Student: What surface of the target does the binder cover?

Tutor: Mostly one face of a long helix, where nonpolar side chains run between charged ones, plus a neighboring patch. The target is a GSKIP domain-containing protein from Coemansia, and the binder is a 64-residue minibinder. All structures and binding effects here are computed, not measured.

Student: Here is the target sequence: MHTEQITTAAGLAAELADELRTHAYGIRTSKQPAIVDEGAQTTLILLDDDLSIDVVLSRVCYTVTRVSSVEHEKSVGSKFETLTALLSALSPTFNRAMHRELTDRLSEIEAAQQRDGAEGEGDTSSQPRE

And the starting binder: NLQHQQRSQEEQEEIQKMIDELRELMMEYFRRSGDPEAIAFIEELKSMSVEESIKQIRKFIQAL

Backbone model:
């Protein structure tokens, strides 16, 4: 599988960067992914009291490799198929943020739809499609 | 007139783009969990009108 071999490290770093961007609504900050022997690594600061975790994305899964809290030390070595599963397991605040993000985006769509409708009402012309 | 038609079309395209982005966010979260019922629902949204999509998404989010 020559394509996978050629781009594995760079491809994993790009994938991790895309995932971090997609989940940014529920993460305080994240480091730009760095290439490591096992794939791509980042450090996340979570909304839950600024818990810091190191995460490695390999070809197989996401692995938690370090946490900043003794309370979470048992999570080191945990493996997840997705970044969403990892964040959901470690961060109660992320779970709430995800629900809020979906709700907020729906509200933005509803607001935009109201503007489109109000624009039609405000233009009093007789231009409806017959 | 052409100006009104072009502006209305641009606004409809903006709303459709916002729905497409929300659908992709929903798909991202549920595809990785492997919940096939949620994934199938999100795929069905692609064939719905704007109004029906909004209605179905609202019901789905409220059930979470």
């Amino acid at each position: 599988m020559h394509t996978e071999q050629i781009t594995t490290a760079a491809g994993l770093a790009a994938e991790l960067a895309d995932e971090l961007r997609t989940h940014a609504y529920g993460i305080r900050t994240s480091k730009q992914p760095a290439i490591v022997d096992e794939g791509a690594q980042t450090t996340l600061i979570l909304l839950d009291d600024d818990l810091s975790i190191d995460v490695v994305l390999s070809r197989v899964c996401y692995t938690v490799t370090r946490v900043s809290s003794v309370e979470h030390e048992k999570s080191v070595g945990s493996k997840f198929e997705t970044l969403t599963a990892l964040l959901s397991a470690l961060s109660p605040t992320f779970n709430r943020a995800m629900h809020r993000e979906l709700t907020d985006r729906l509200s933005e769509i509803e607001a935009a739809q109201q503007r489109d409708g109000a624009e039609g009402e405000g233009d009093t012309s007789s231009q409806p499609r017959e | 007139n052409l100006q009104h038609q072009q502006r209305s079309q641009e606004e409809q395209e903006e709303i459709q783009k916002m729905i497409d982005e929300l659908r992709e966010l929903m798909m991202e979260y549920f595809r990785r969990s492997g919940d096939p019922e949620a994934i199938a629902f999100i795929e069905e949204l692609k064939s719905m009108s704007v109004e029906e999509s909004i209605k179905q998404i609202r019901k789905f989010i409220q059930a979470l």

How do they meet?

Tutor: The binder's first helix lays I15, M18, I19, L22, L25 and Y29 along the target from Q113 back to M98. Its third helix adds I54, I57, R58 and I61, around target L102, L106, I109 and E110. Each step alters the parent, meaning the best design so far.

Student: What does L25E do?

Tutor: Predicted affinity decreases. The binder's leucine packs against target Y25, E101, L102 and R105, whereas glutamate offers only a salt bridge to R105. The bridge from binder R7 to target E119 also disappears. A charge pair seems a poor exchange for that packing, so the parent stays.

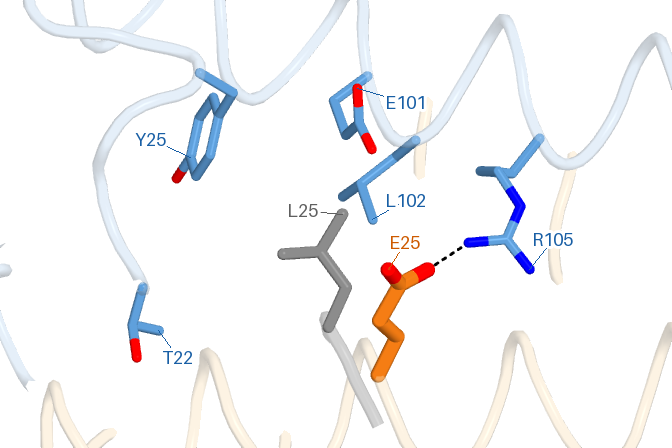
L25E near target Y25, E101, L102 and R105, with the old side chain gray, the new one orange and target residues blue. These views use one predicted model apiece and draw its polar contacts as dashes; the text counts only contacts that most of the models share.

Student: And I54L, in the third helix?

Tutor: It ranks level with the parent and is not kept. Isoleucine rests on target I109 and E110, leucine on I109 and Q113. Either shape covers I109, which may be what matters.

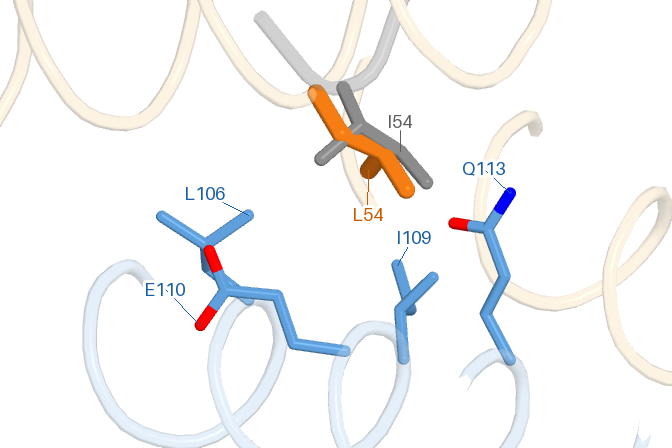
I54L beside target L106, I109, E110 and Q113.

Student: What about N1P/E11D/I54L/R58Y?

Tutor: This variant underperforms badly in silico, with no reliable docked arrangement, and is discarded. In the parent, N1 makes no lasting contact, E11 lies near acidic target D116 and E119, and R58 packs on target L106 while pairing with E110. Tyrosine cannot form that salt bridge, a plausible cost. I54L was harmless alone, but the blame cannot be assigned further.

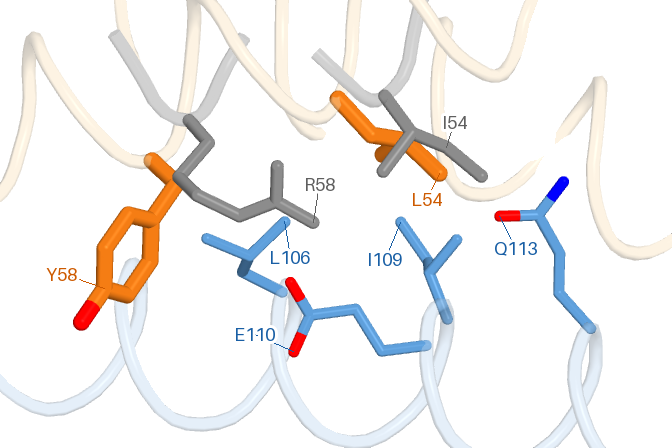
I54L and R58Y with target L106, I109, E110 and Q113.

Student: How does I15A fare?

Tutor: Computed binding goes down. Isoleucine sits against target A112 and Q113, while alanine only grazes Q113. Binder V50 picks up Q113, but the bridge from binder R7 to target E119 is lost. Alanine is probably too small to fill the space, and I15 stays.

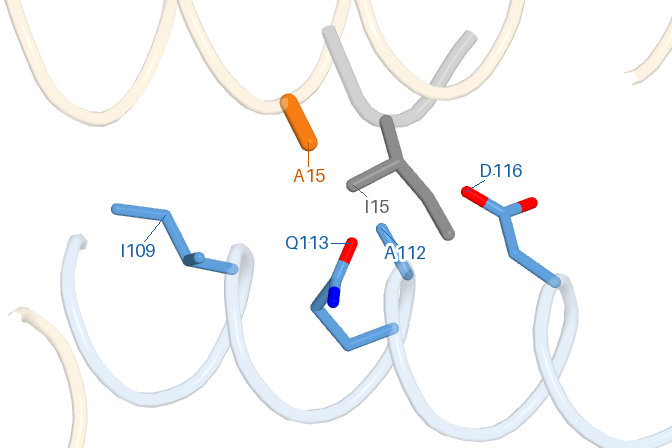
I15A facing target I109, A112, Q113 and D116.

Student: And E14L?

Tutor: Predicted affinity is essentially unchanged, so E14 remains. Neither side chain holds a steady contact with the target. Binder E11 is no longer close to the like-charged target D116, with no evident benefit.

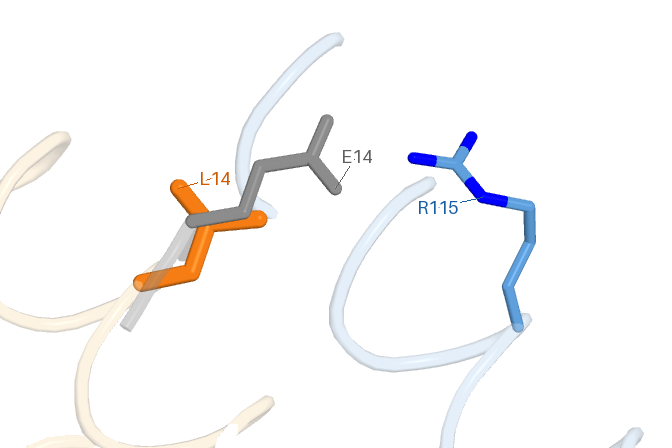
E14L with target R115.

Student: What happens with L22F?

Tutor: It ranks lower and is dropped. The binder's leucine nestles among target L102, R105, L106 and I109, at the center of the interface. With phenylalanine, the binder's placement becomes uncertain, so its contacts cannot be read. My inference is that the rigid ring is too bulky here.

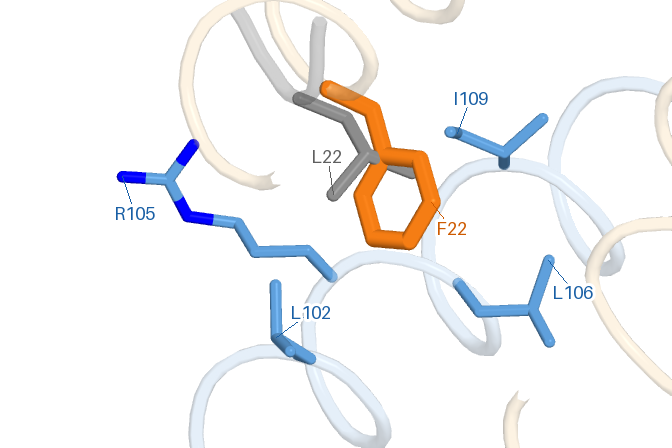
L22F amid target L102, R105, L106 and I109.

Student: How about E28A?

Tutor: Computed binding holds steady, and the parent stands. Binder E28 lies near target E19, another negative charge. Alanine removes that pairing and just brushes target T84, while binder E11 settles against target D116. Removing the likely repulsion is apparently not enough.

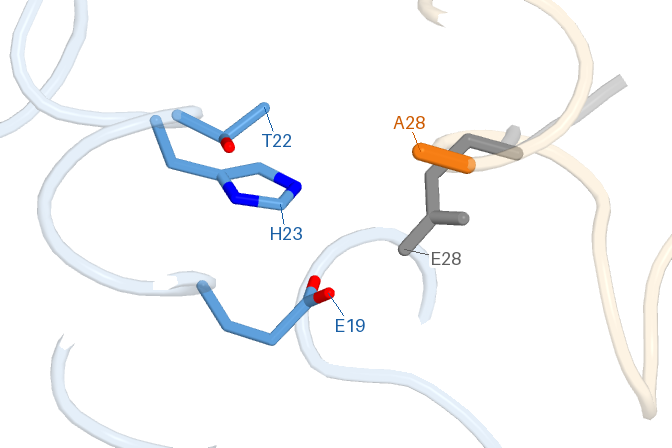
E28A near target E19, T22 and H23.

Student: And Y29F?

Tutor: The two perform alike in silico, so tyrosine stays. Both rings pack against target M98, which suggests the hydroxyl adds little in this parent.

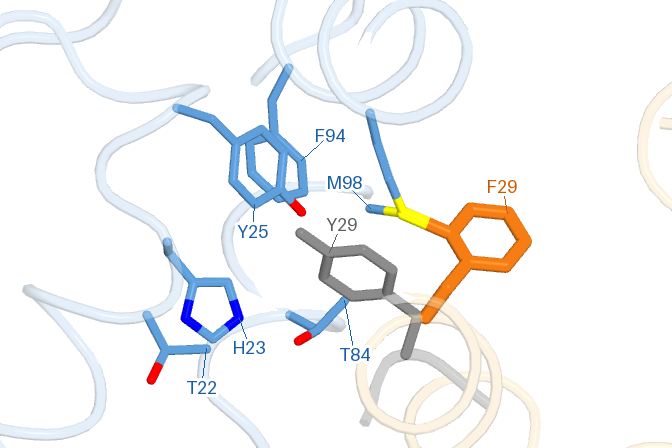
Y29F with target T22, H23, Y25, T84, F94 and M98.

Student: What comes of Q5P/E11K/E21D/R32A?

Tutor: Predicted affinity increases, and this becomes the parent. Binder A32 packs against target T84 and A85, where arginine had no stable contact. K11 lies against target D116, putting a positive charge in place of a negative one beside an acidic patch. Position 5 stays off the interface, position 21 still only skims target R105, and binder R7 loses its bridge to target E119. The closer fit at 32 and the charge reversal at 11 are both plausible causes, but neither is isolated.

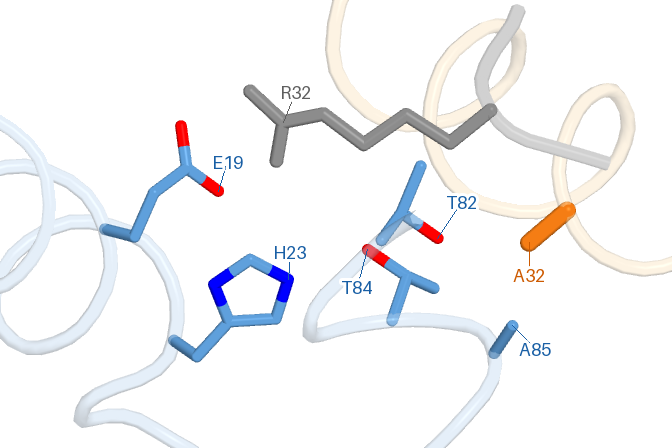
R32A near target E19, H23, T82, T84 and A85.

Student: What does E28M do on that background?

Tutor: It outperforms the parent in silico and is carried forward. Methionine ends the like-charge pairing with target E19 and packs against target T22. Alanine also removed the charge, on the earlier parent, without a gain, so the longer side chain's reach to T22 is the likelier explanation.

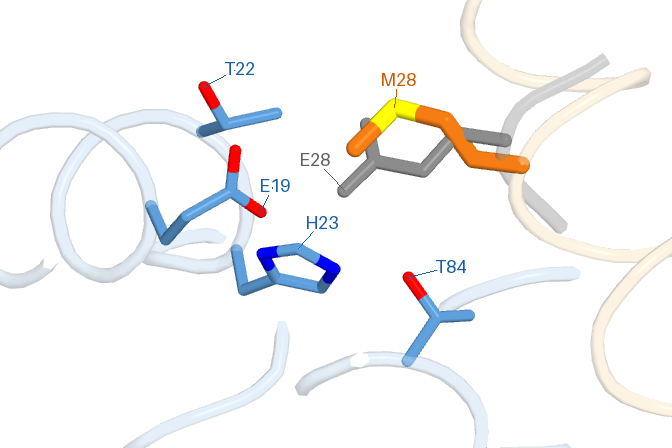
E28M beside target E19, T22, H23 and T84.

Student: And K11Q?

Tutor: The ranking hardly moves, and lysine is retained. In this parent, K11 packs on target D116 and forms a salt bridge with E119, while glutamine merely brushes D116. That bridge therefore looks dispensable.

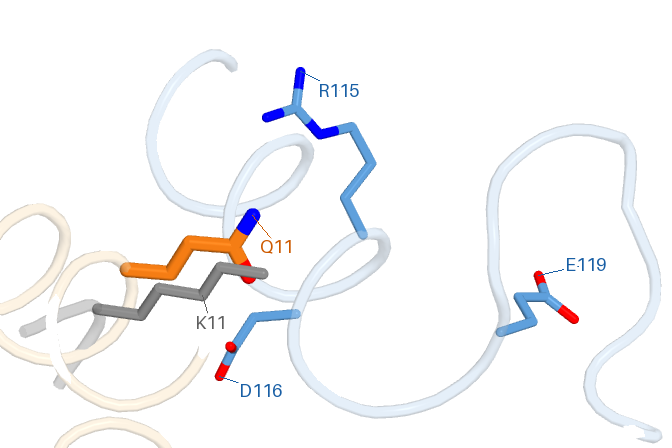
K11Q with target R115, D116 and E119.

Student: What about I15V?

Tutor: Predicted affinity stays about the same, so I15 remains. Valine trades packing on target A112 and Q113 for light contact with those residues and I109. Given the loss with alanine, a branched side chain may supply just enough bulk, though the contacts alone don't clearly separate the two.

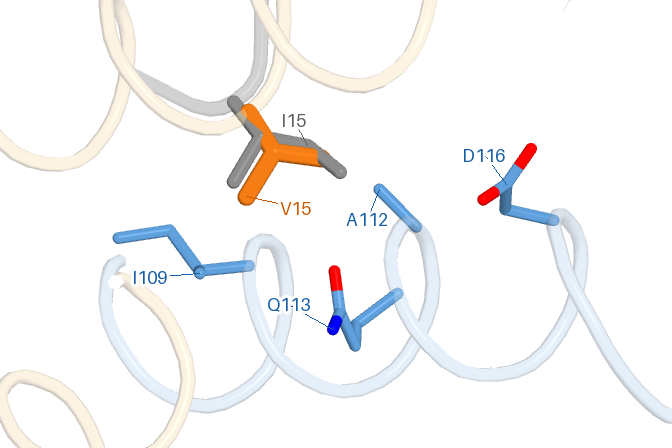
I15V facing target I109, A112, Q113 and D116.

Student: How does K11L/M18F/Y29E/V50M do?

Tutor: Computed binding goes down sharply, no dependable complex emerges, and the set is dropped. In the parent, K11 pairs with target E119, M18 packs on target E108, I109 and A112, and V50 grazes target Q113. Binder Y29 covers target M98 and hydrogen-bonds to N95. A ring at 18 might crowd the target helix, and glutamate at 29 would put charge against methionine, but neither is tested alone.

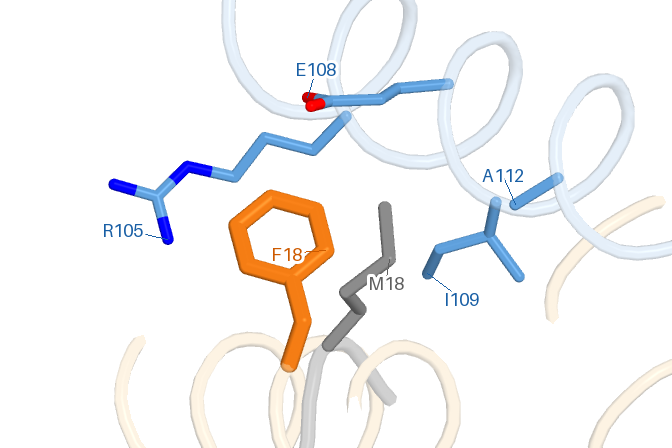
M18F, with the variant laid onto the earlier design's pose, near target R105, E108, I109 and A112.

Student: And D21Y?

Tutor: It underperforms in silico, so D21 stays. Aspartate has only glancing contact with target R105, whereas tyrosine packs on E101 and R105 and hydrogen-bonds to E101. Binder L25 also gains E101. However, binder L22 and L25 both lose R105, and binder Y29 loses its hydrogen bond to target N95. The ring appears to make its contacts at the expense of more useful ones.

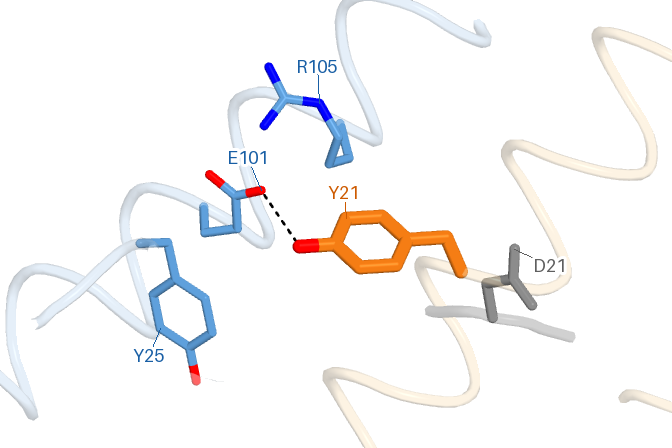
D21Y beside target Y25, E101 and R105.

Student: What does L22I give?

Tutor: A tie in the ranking, leaving leucine in place. Isoleucine keeps target L102, R105 and L106 but gives up I109, while binder L25 gains target E101. Together with the phenylalanine result, this suggests the site accepts different branching more readily than a larger ring.

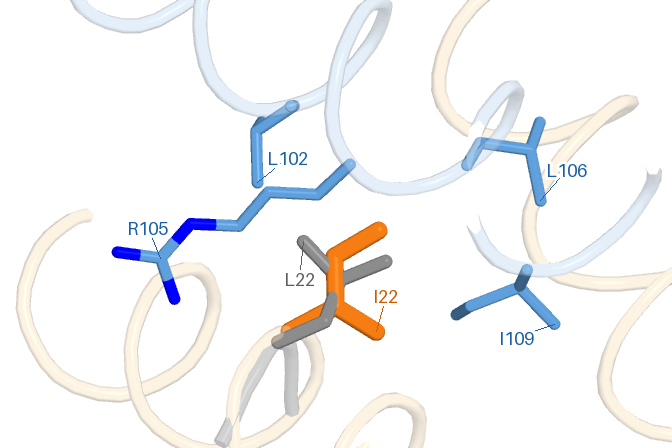
L22I among target L102, R105, L106 and I109.

Student: And L25M/M26F/A32S/I61F?

Tutor: Predicted affinity decreases steeply, and none of these is kept. Binder M25 retains target Y25, L102 and R105 and adds E101, while F26 packs on target L102 as methionine did. S32 exchanges packing on target T84 and A85 for faint contact with those, S88 and M98. F61 still meets target H99, L102 and L106, but loses the backbone hydrogen bond to H99.

Elsewhere, binder Y29 gains target L102 but loses its bond to N95, and binder L64 leaves target H99. The added rings may crowd L102, yet so much packing survives that the contacts don't fully explain a drop this large.

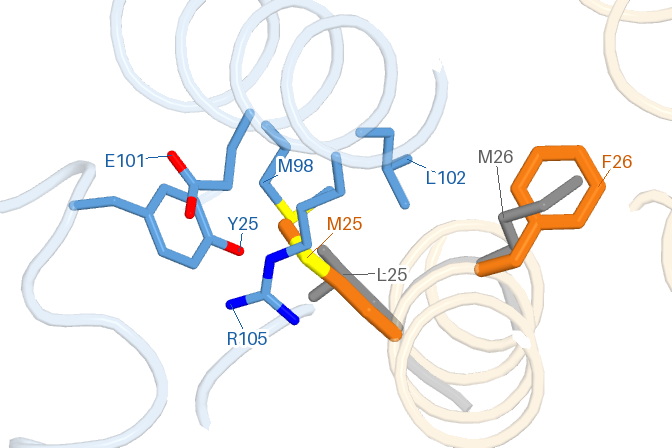
L25M and M26F with target Y25, M98, E101, L102 and R105.

Student: What about I19L?

Tutor: It ranks higher and becomes the parent. Both side chains pack against target I109, and the new contact is elsewhere, a hydrogen bond from binder R58 to target S107. Leucine may let the helices settle a little differently, though the local contacts don't show why.

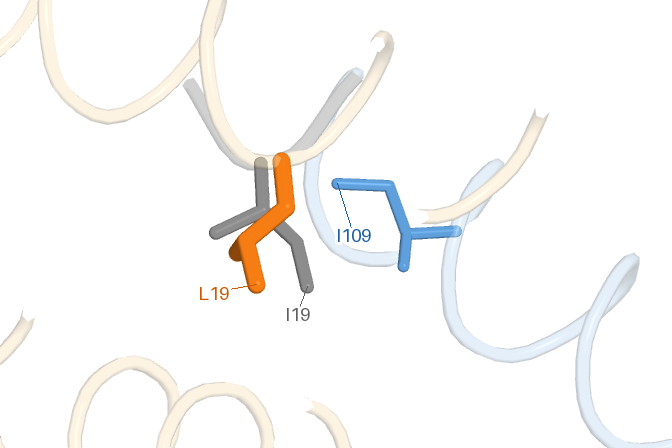
I19L against target I109.

Student: Which design is best overall?

Tutor: That one, carrying Q5P/E11K/I19L/E21D/E28M/R32A. It far outperforms the starting binder in silico, and its interface is predicted with confidence.

Its sequence is: NLQHPQRSQEKQEEIQKMLDDLRELMMMYFRASGDPEAIAFIEELKSMSVEESIKQIRKFIQAL

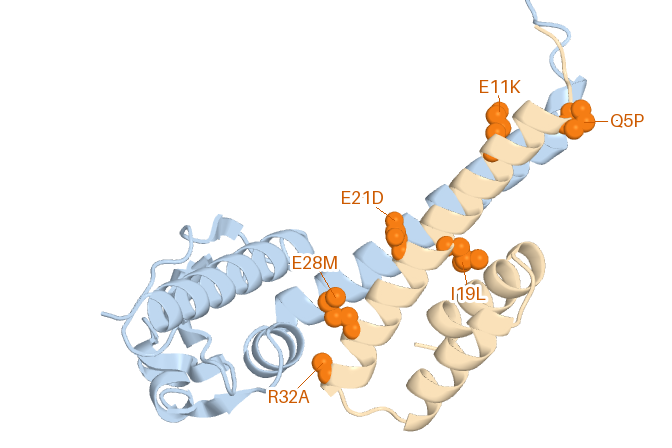
The whole final complex, with the target pale blue, the binder pale orange and side chains that differ from the start as orange spheres.

Student: So what does this target want from a binder?

Tutor: The predictions favor a continuous nonpolar face against target M98, L102, L106 and I109. At its center, binder position 22 suits leucine or isoleucine, 25 suits leucine, and 19 does better with leucine than isoleucine. Position 15 needs the bulk of valine or isoleucine, 54 accepts isoleucine or leucine, and an aromatic ring at 29 covers target M98.

Binder M18, M26, I57, I61 and L64 complete the packing, and R58 adds polar links to target S107 and E110, though none of these is tested alone. Toward the edge, the predictions favor methionine at 28 reaching target T22. Alanine at 32 fits against target T84 and A85, but its benefit is seen only alongside other substitutions. Swaps such as K11Q and E14L matter little.

The predictions argue against glutamate at 25, alanine at 15, phenylalanine at 22 and tyrosine at 21. Rings at 18, 26, 58 and 61, and glutamate at 29, are suspect only as members of sets that ranked far lower. A new salt bridge or hydrogen bond seems not to pay when it costs the central packing.